# Fitting an antibody around a loop phenylalanine in a Fido domain

A phenylalanine sits on a loop of our target, a bacterial Fido domain-containing protein, and both chains of the starting antibody Fv close around it. Neighbouring helices supply the rest of the site. All structures and binding effects here are computed, and none has been measured in a laboratory.

Target sequence: MKLKYLTVQQLIEINKQVVLQVGGTNHGVQSVESLHVVIEQPAQIVFGHELYPTIWLKAAFILQKITKKHVFVDGNKRTALMASLYFVNQNGYQLINNKIVNQAGDFVLSVTNSPDNEETMQQIANWLQEIHKKSPSS

Starting design: VH: EVQLVESGGGLVQPGGSLRLSCAASGFTYTDSYSHWVRQSPGKGLEWVARIKSDGSDTRYADSVKGRFTISADTSKNTAYLQMNSLRAEDTAIYYCSRVAKDILRIKAYWGQGTLVTVSS VL: DIQMTQSPILLSASVGDRVTITCRASQDIKFSVAWYQQRTNGSPRLLIYSANILHSGVPSRFSGSRSGTDFTLTISSLQPEDEADYYCQQYTDDTATFGAGTKVEIK

Predicted complex (target, then binder):
Amino acid sequence: MKLKYLTVQQLIEINKQVVLQVGGTNHGVQSVESLHVVIEQPAQIVFGHELYPTIWLKAAFILQKITKKHVFVDGNKRTALMASLYFVNQNGYQLINNKIVNQAGDFVLSVTNSPDNEETMQQIANWLQEIHKKSPSS
Amino acid sequence: EVQLVESGGGLVQPGGSLRLSCAASGFTYTDSYSHWVRQSPGKGLEWVARIKSDGSDTRYADSVKGRFTISADTSKNTAYLQMNSLRAEDTAIYYCSRVAKDILRIKAYWGQGTLVTVSS
Amino acid sequence: DIQMTQSPILLSASVGDRVTITCRASQDIKFSVAWYQQRTNGSPRLLIYSANILHSGVPSRFSGSRSGTDFTLTISSLQPEDEADYYCQQYTDDTATFGAGTKVEIK
């Protein structure tokens, strides 16, 4: 199955929406290099090894790097959550309970306070997998 | 401690054959790639071939296709490079490298190299 | 085929200096770049993969970055043991091309 990856435009629009939703005005890219990391590295193959081989690891990468690399001027935590959920959703999965979005704030905050490392990324991937189910095939 | 030891290098006439070996010790990853990279004074570093540890996903540089064959023997934790129809331009130090993934990190190991000289 | 144009060929610097080595790819290769160190009479040693990920056991004074098709290896404070040849490598395709190398010498 060919995965659908986030585009630059989708990620920028997600950031704009989460900032405007809370009455802010400071949406926009802080680091162009970090933006490309988030967009391009989830599909990375290194010396034959797919670096992030599952949809959950790819989504965890997106969530972690937006929060840890300060991709945007503002709204990085909420953008990280929404972008990762959007990525998984467009690839055939849905939340087991739509109220999870409202309850995820503590988890995302814990990611912000955790090291930017592979162990944390695996924890995020496990959490994302636990909160999703396959979308119905019709 | 992971160690890679190349062997099988030496002096050979043009058109001859050699078989290089890369024996690993302390390497316990089951999903890995073996790579051969060669280095010569005139060409620098040049990737030669790769094979996944299960024998799949073989790849060759254009300069060696049809002449070189990479293989792996998981029971001996060893990769091989069969070099046929050798040419003077194949003269180089041949390094093996093993690449695995440890959780989400790439782990790459290198041997010390074995010299192949192709000369009349 | 993808060419990696590496510069400079030779770099002479003092201990403590910030050192920058660059490679330019002839086409878009995303983040598929590795950097290697090779000391005299030694084997290549992987420093950086995916353009900016530090390989295990490599000192944090080494870093990598990308701007489009331009890739940079930086040593933030040169140490005596960093005297070596340095190579970039692209690995987007079957050719896996290396740059020509940069010799870093201590003054």

That phenylalanine is Phe47. Binder residues are marked VH or VL, and all others belong to the target; numbering runs sequentially along each chain rather than by an antibody scheme. Each mutant is built on the best design so far, called the reference, and its mutations carry forward only if it takes over that role.

## The light chain against the helix

VL p.Phe31Leu replaces a ring lying across His36, Val37, Glu40 and Gln41. The binder ends up with better predicted binding, and this mutant becomes the reference. Leucine gives up His36 but reaches Gln44, and VL Ser50 gains a hydrogen bond to Gln44 as well. A compact hydrophobic side chain may settle more easily against this largely polar helix.

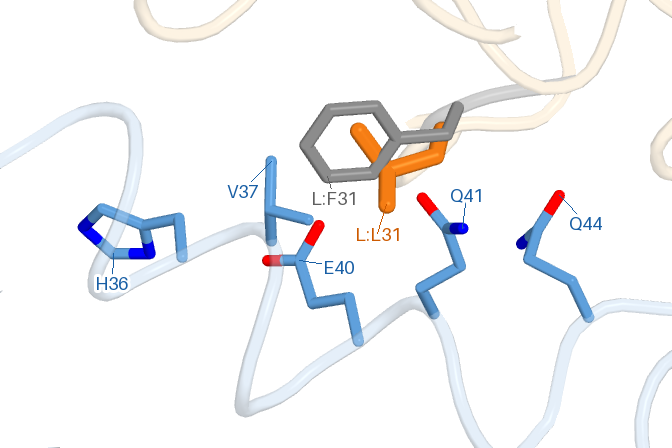
VL p.Phe31Leu beside His36, Val37, Glu40, Gln41 and Gln44, with the old side chain gray, the new one orange and the target blue. These views use one predicted model apiece and draw its polar contacts as dashes; a bond that most other predictions lack is treated as absent in the text.

VH p.Ile103Arg changes a residue grazing Glu118 and Gln122, while VL p.Leu31Phe replaces the leucine spanning Val37, Glu40, Gln41 and Gln44. Bearing both, the binder has about the same predicted strength, so the reference stays. The ring trades Gln44 for His36, and the arginine finds no lasting partner. The two effects may offset each other.

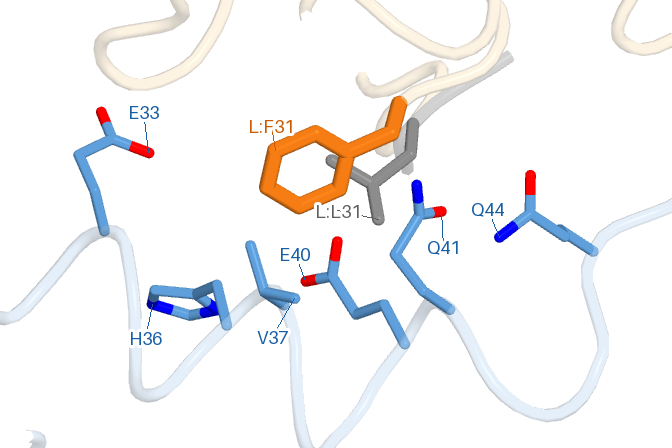
VL p.Leu31Phe beside His36, Val37, Glu40 and Gln41.

## Around the Val46–Leu51 loop

VL p.Ala34Leu enlarges a residue just brushing Phe47, and VL p.Ile53Pro replaces one resting on Gln41. Together they give a severely compromised predicted affinity. The leucine meets Phe47, but VL Leu46 loses it, and the proline nearly lets go of Gln41. Crowding or a proline-constrained backbone could be responsible.

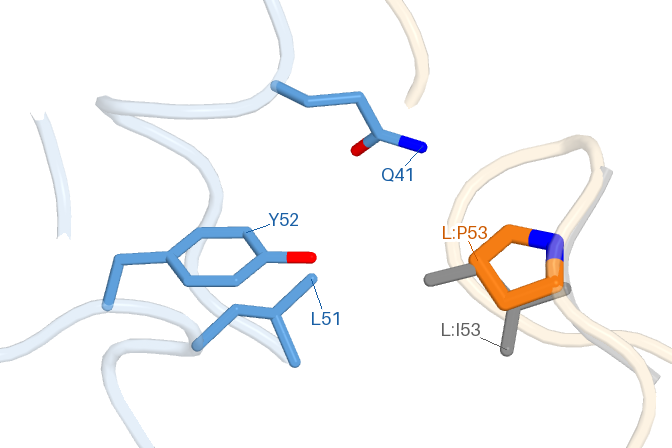
VL p.Ile53Pro with Gln41, Leu51 and Tyr52.

VH p.Ile106Tyr alters the CDR-H3 residue nestled among Val46, His49 and Leu51. It seems to diminish predicted affinity sharply. No reliable bound arrangement emerges, perhaps because a long, rigid ring cannot fit where the branched isoleucine does.

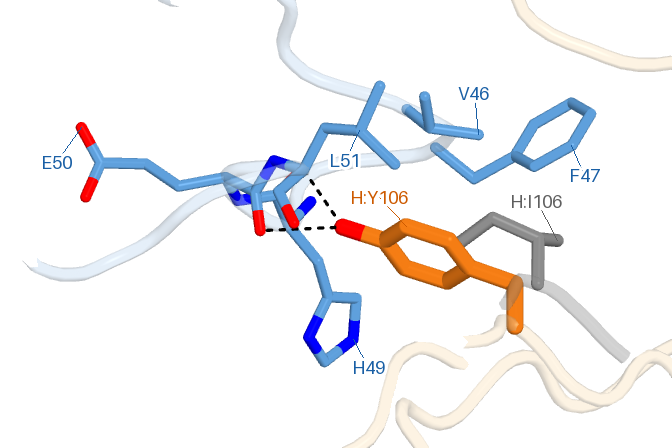
VH p.Ile106Tyr among Val46, Phe47, His49 and Leu51.

VH p.Ile106Arg changes the same isoleucine, and VL p.Tyr91Ala removes a ring covering Val46 and Phe47. With these included, the binder is expected to fall far short of the reference. Its placement is again uncertain. Burying a charge and stripping away hydrophobic cover are both plausible costs.

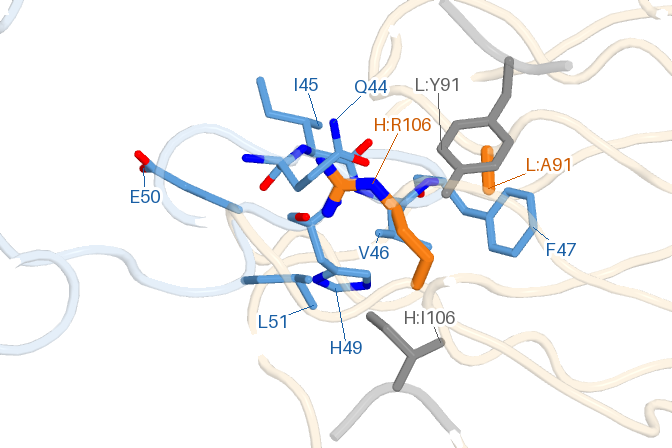
VH p.Ile106Arg and VL p.Tyr91Ala, overlaid on the reference pose near Val46, Phe47, His49 and Leu51.

VL p.Tyr49Ser shrinks a framework residue lying against Val46, and VL p.Ser50Phe replaces a hydrogen-bond partner of Gln44. The predicted result is a major setback. There is no dependable complex to inspect, but moving the ring one position along may leave a hole in one place and a clash in the other.

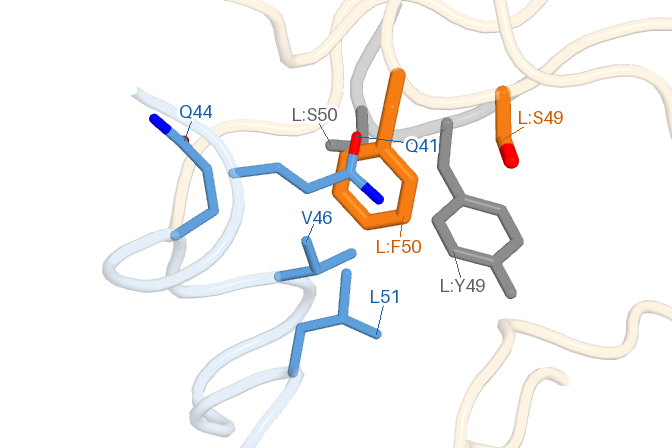
VL p.Tyr49Ser and p.Ser50Phe near Gln41, Gln44, Val46 and Leu51.

## The CDR1 and CDR2 loops

VH p.Ile103Arg, at the fringe near Glu118 and Gln122, now accompanies VL p.Leu31Tyr, which replaces the leucine on the helix. This mutant ends up binding worse in the prediction. Tyrosine adds His36 and a hydrogen bond to the Val37 backbone, yet VL Lys30 comes away from Glu40 and VH His35 from Phe47. It differs from the earlier arginine mutant by just a hydroxyl, which may shift the fit.

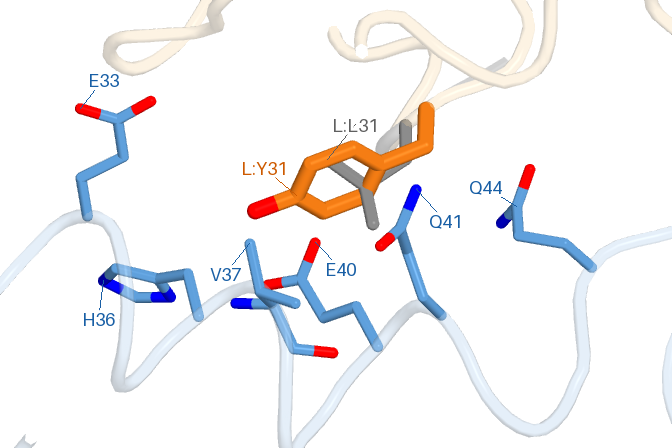
VL p.Leu31Tyr beside His36, Val37, Glu40, Gln41 and Gln44.

VL p.Ser32Thr adds a methyl group to a residue hydrogen-bonded to Gln44. Bearing it, the binder is predicted to hold the target less strongly. That bond disappears, as does the contact of VH His35 with Phe47. Threonine keeps a hydroxyl, but its branch probably prevents the same orientation.

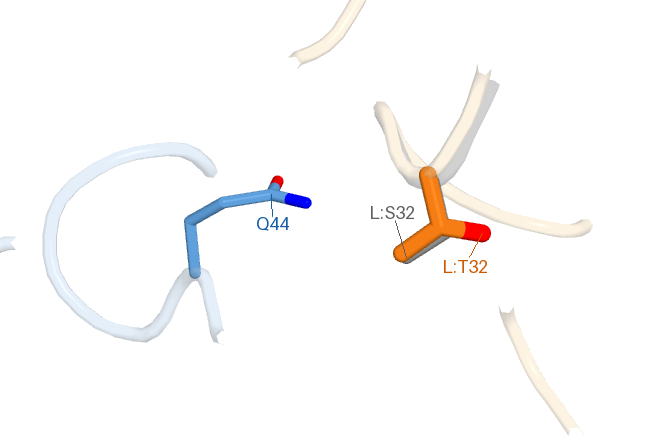
VL p.Ser32Thr next to Gln44.

VH p.Asp31His and p.Ser32Leu change two residues that only skim His49. Introduced together, they lower the computed affinity. Neither gets a better grip on His49, and VL Ser50 loses its bond to Gln44. The local contacts offer little explanation.

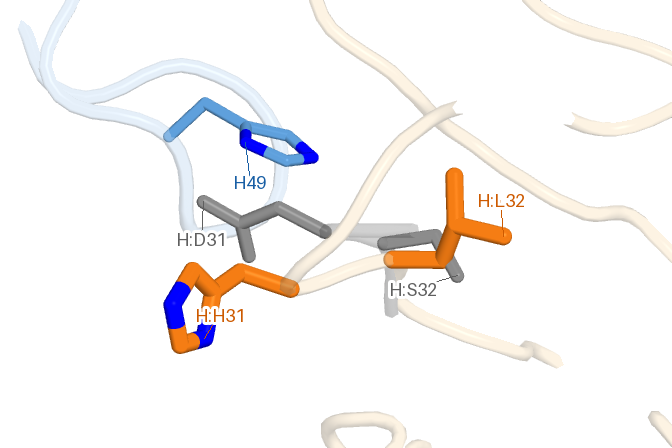
VH p.Asp31His and p.Ser32Leu near His49.

VL p.Asn52Glu replaces an amide hydrogen-bonded to Gln41. It seems to weaken modelled binding. The glutamate touches Val37 and forms a salt bridge with Lys69, but VH His35 and VL Leu46 lose Phe47, and VH Tyr33 loses its bond to the Gly48 backbone. The peripheral charge pair may come at the expense of the central loop.

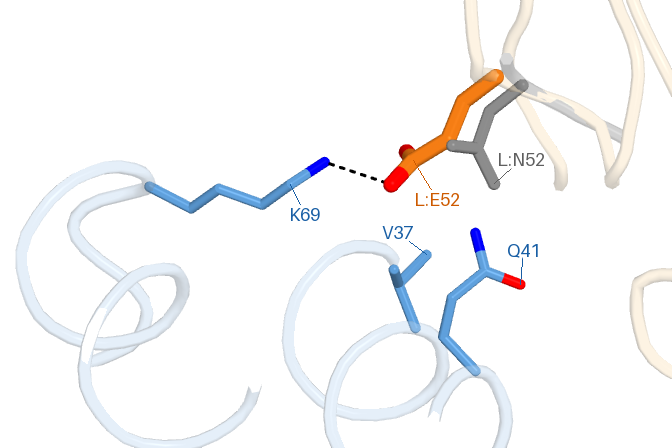
VL p.Asn52Glu with Val37, Gln41 and Lys69.

## Between the central loop and the helix

VH p.Val99Ala trims a residue touching Phe47 and His49, and VL p.Leu31Tyr again replaces the leucine on the helix. With both included, the binder is expected to trail the reference badly. Alanine keeps the backbone hydrogen bond to His49 but no longer packs against it, and VL Lys30 again leaves Glu40. Thinner central packing may compound an awkward tyrosine.

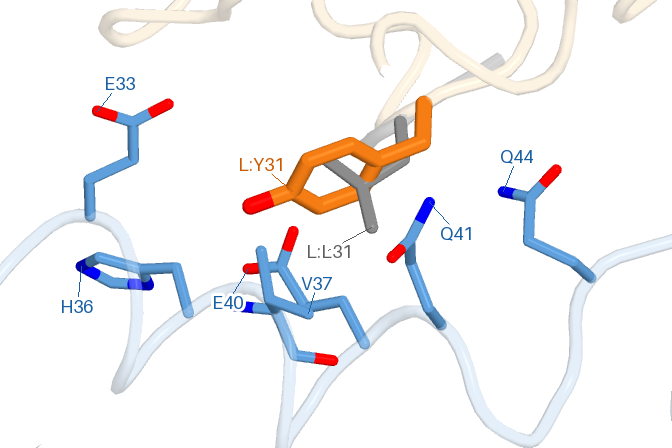
VL p.Leu31Tyr with His36, Val37, Glu40, Gln41 and Gln44.

VL p.Asn52Phe replaces the Gln41 partner, and VL p.Tyr91Trp enlarges the ring over Val46 and Phe47. The prediction is a large setback. Tryptophan touches the same two residues and phenylalanine finds Val37, while VL Leu31 loses Gln44 and VL Ile53 loses Gln41. Either ring could be nudging the light chain out of position.

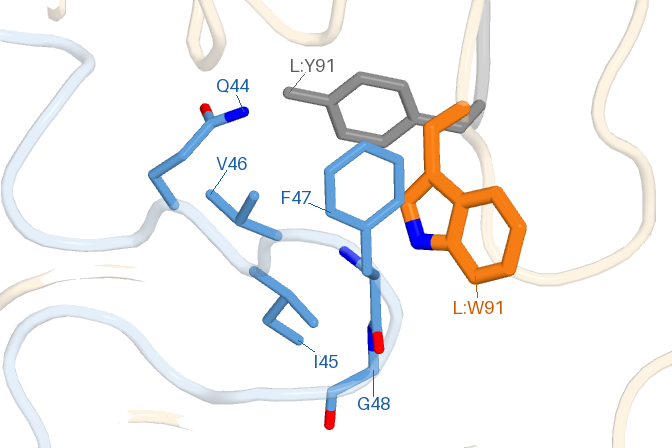
VL p.Tyr91Trp beside Val46, Phe47 and Gly48.

VH p.Arg50Asn shortens a residue at the edge of Phe47 and Gly48, and VL p.Leu31Phe swaps the helix-facing leucine for its original ring. Predicted binding ends up far worse. The asparagine makes no stable contact, and the ring again exchanges Gln44 for His36. Since the ring is tolerated in an earlier mutant, VH Arg50 may matter more than its faint contacts suggest, though it is never changed alone.

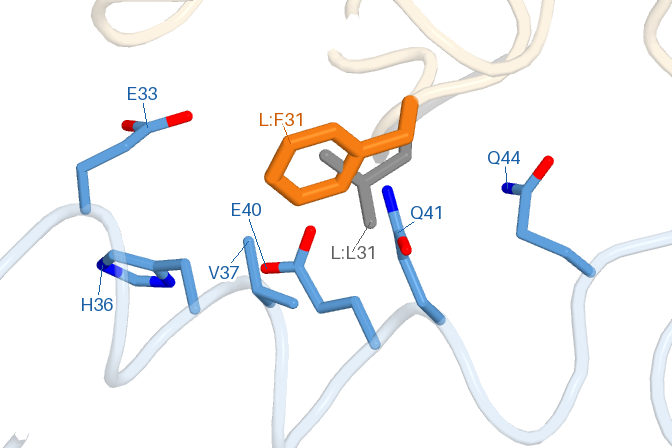
VL p.Leu31Phe against His36, Val37, Glu40 and Gln41.

## The CDR3 loops and the rim

VH p.Ala100Val enlarges a residue grazing His49, and VL p.Asp93Arg reverses the charge of one with no regular target contact. Bearing both, the binder is predicted to bind more strongly, and it becomes the reference. Neither residue gains a contact, though VL Ala34 now rests on Phe47. The benefit may be indirect, through loop shape or charge, and cannot be assigned to either mutation.

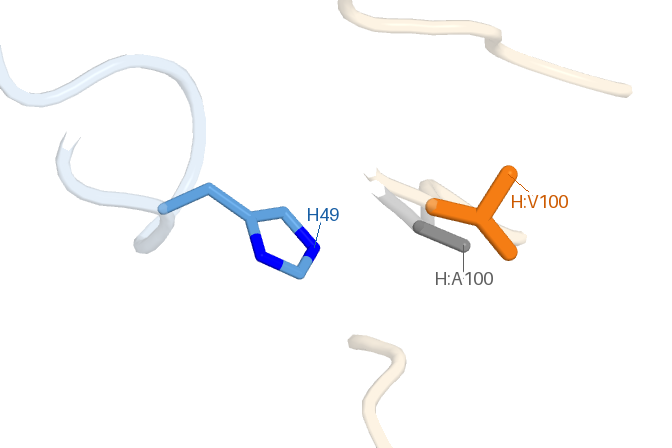
VH p.Ala100Val near His49.

VH p.Arg105Asn replaces a residue that lies along Glu118 and forms a salt bridge with it. The resulting affinity is predicted to be lower. Asparagine manages a hydrogen bond to Glu118, and VH Ile106 loses Leu51. A short, neutral amide probably cannot match the reach and charge of arginine.

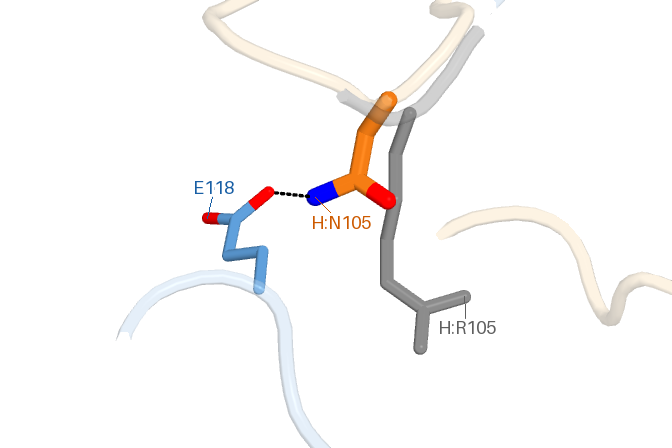
VH p.Arg105Asn facing Glu118.

VH p.Ile103Asn changes a residue now resting on Glu118, and VL p.Asn52Ser one now only brushing Val37 and Gln41. The pair seems to enhance predicted affinity and is kept in the reference. Both positions draw back from the target, while VH Ile106 gains Phe47. Small polar residues at the rim may let the centre seat better, although their separate contributions are unknown.

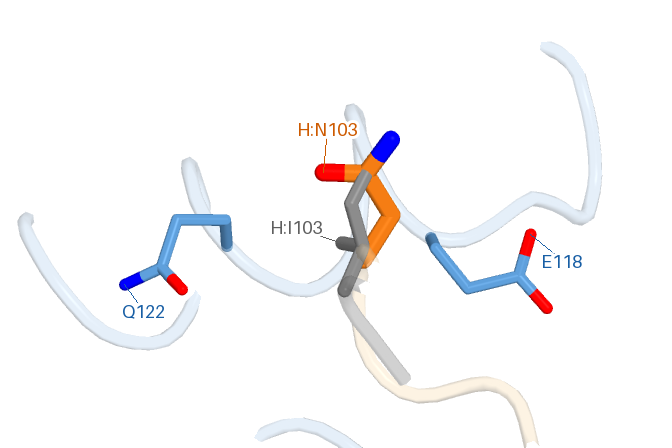
VH p.Ile103Asn near Glu118 and Gln122.

VL p.Lys30Met removes the charge from a residue lying against Glu40. With it included, the binder is expected to underperform the reference. Methionine still touches Glu40, but VH Lys101 loses its packing on His49. Lysine probably suits this acidic neighbour even without a defined salt bridge.

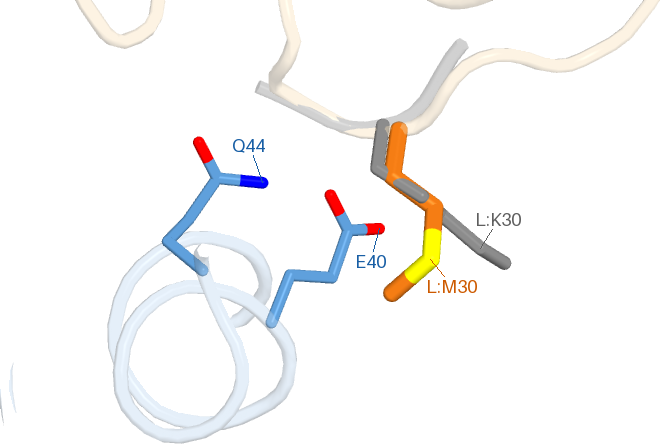
VL p.Lys30Met near Glu40 and Gln44.

## What the target asks of a binder

The best design carries VH p.Ala100Val and p.Ile103Asn with VL p.Phe31Leu, p.Asn52Ser and p.Asp93Arg. It is predicted to bind far better than the starting design, with a confidently modelled interface.

Final design: VH: EVQLVESGGGLVQPGGSLRLSCAASGFTYTDSYSHWVRQSPGKGLEWVARIKSDGSDTRYADSVKGRFTISADTSKNTAYLQMNSLRAEDTAIYYCSRVVKDNLRIKAYWGQGTLVTVSS VL: DIQMTQSPILLSASVGDRVTITCRASQDIKLSVAWYQQRTNGSPRLLIYSASILHSGVPSRFSGSRSGTDFTLTISSLQPEDEADYYCQQYTRDTATFGAGTKVEIK

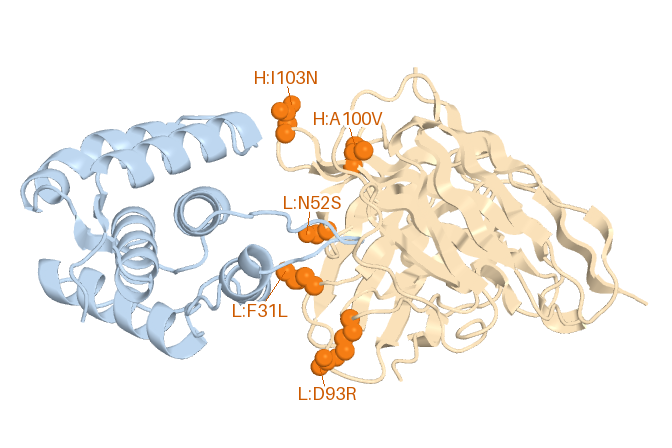
The final complex, with the target pale blue, the binder pale orange and the side chains that differ from the start as orange spheres.

The predictions favor a snug, mostly hydrophobic enclosure for Val46, Phe47, His49 and Leu51. Branched aliphatic VH Val99 and Ile106 work alongside the rings of VH Tyr33 and His35 and VL Tyr49 and Tyr91, with VH Lys101 hydrogen-bonding to the loop backbone.

Along the helix, they favor leucine at VL 31 and small hydroxyls at VL 32 and 50 for Gln44 and Gln41. Positive side chains belong opposite the glutamates: VL Lys30 and Arg66 at Glu40, and VH Arg105 at Glu118. At the rim, the small polar pair VH Asn103 and VL Ser52 fares well.

The predictions discourage extra bulk or charge around the central loop, thinning its cover, and neutralizing those positive residues. A new peripheral contact is a poor trade if the grip on Phe47 loosens.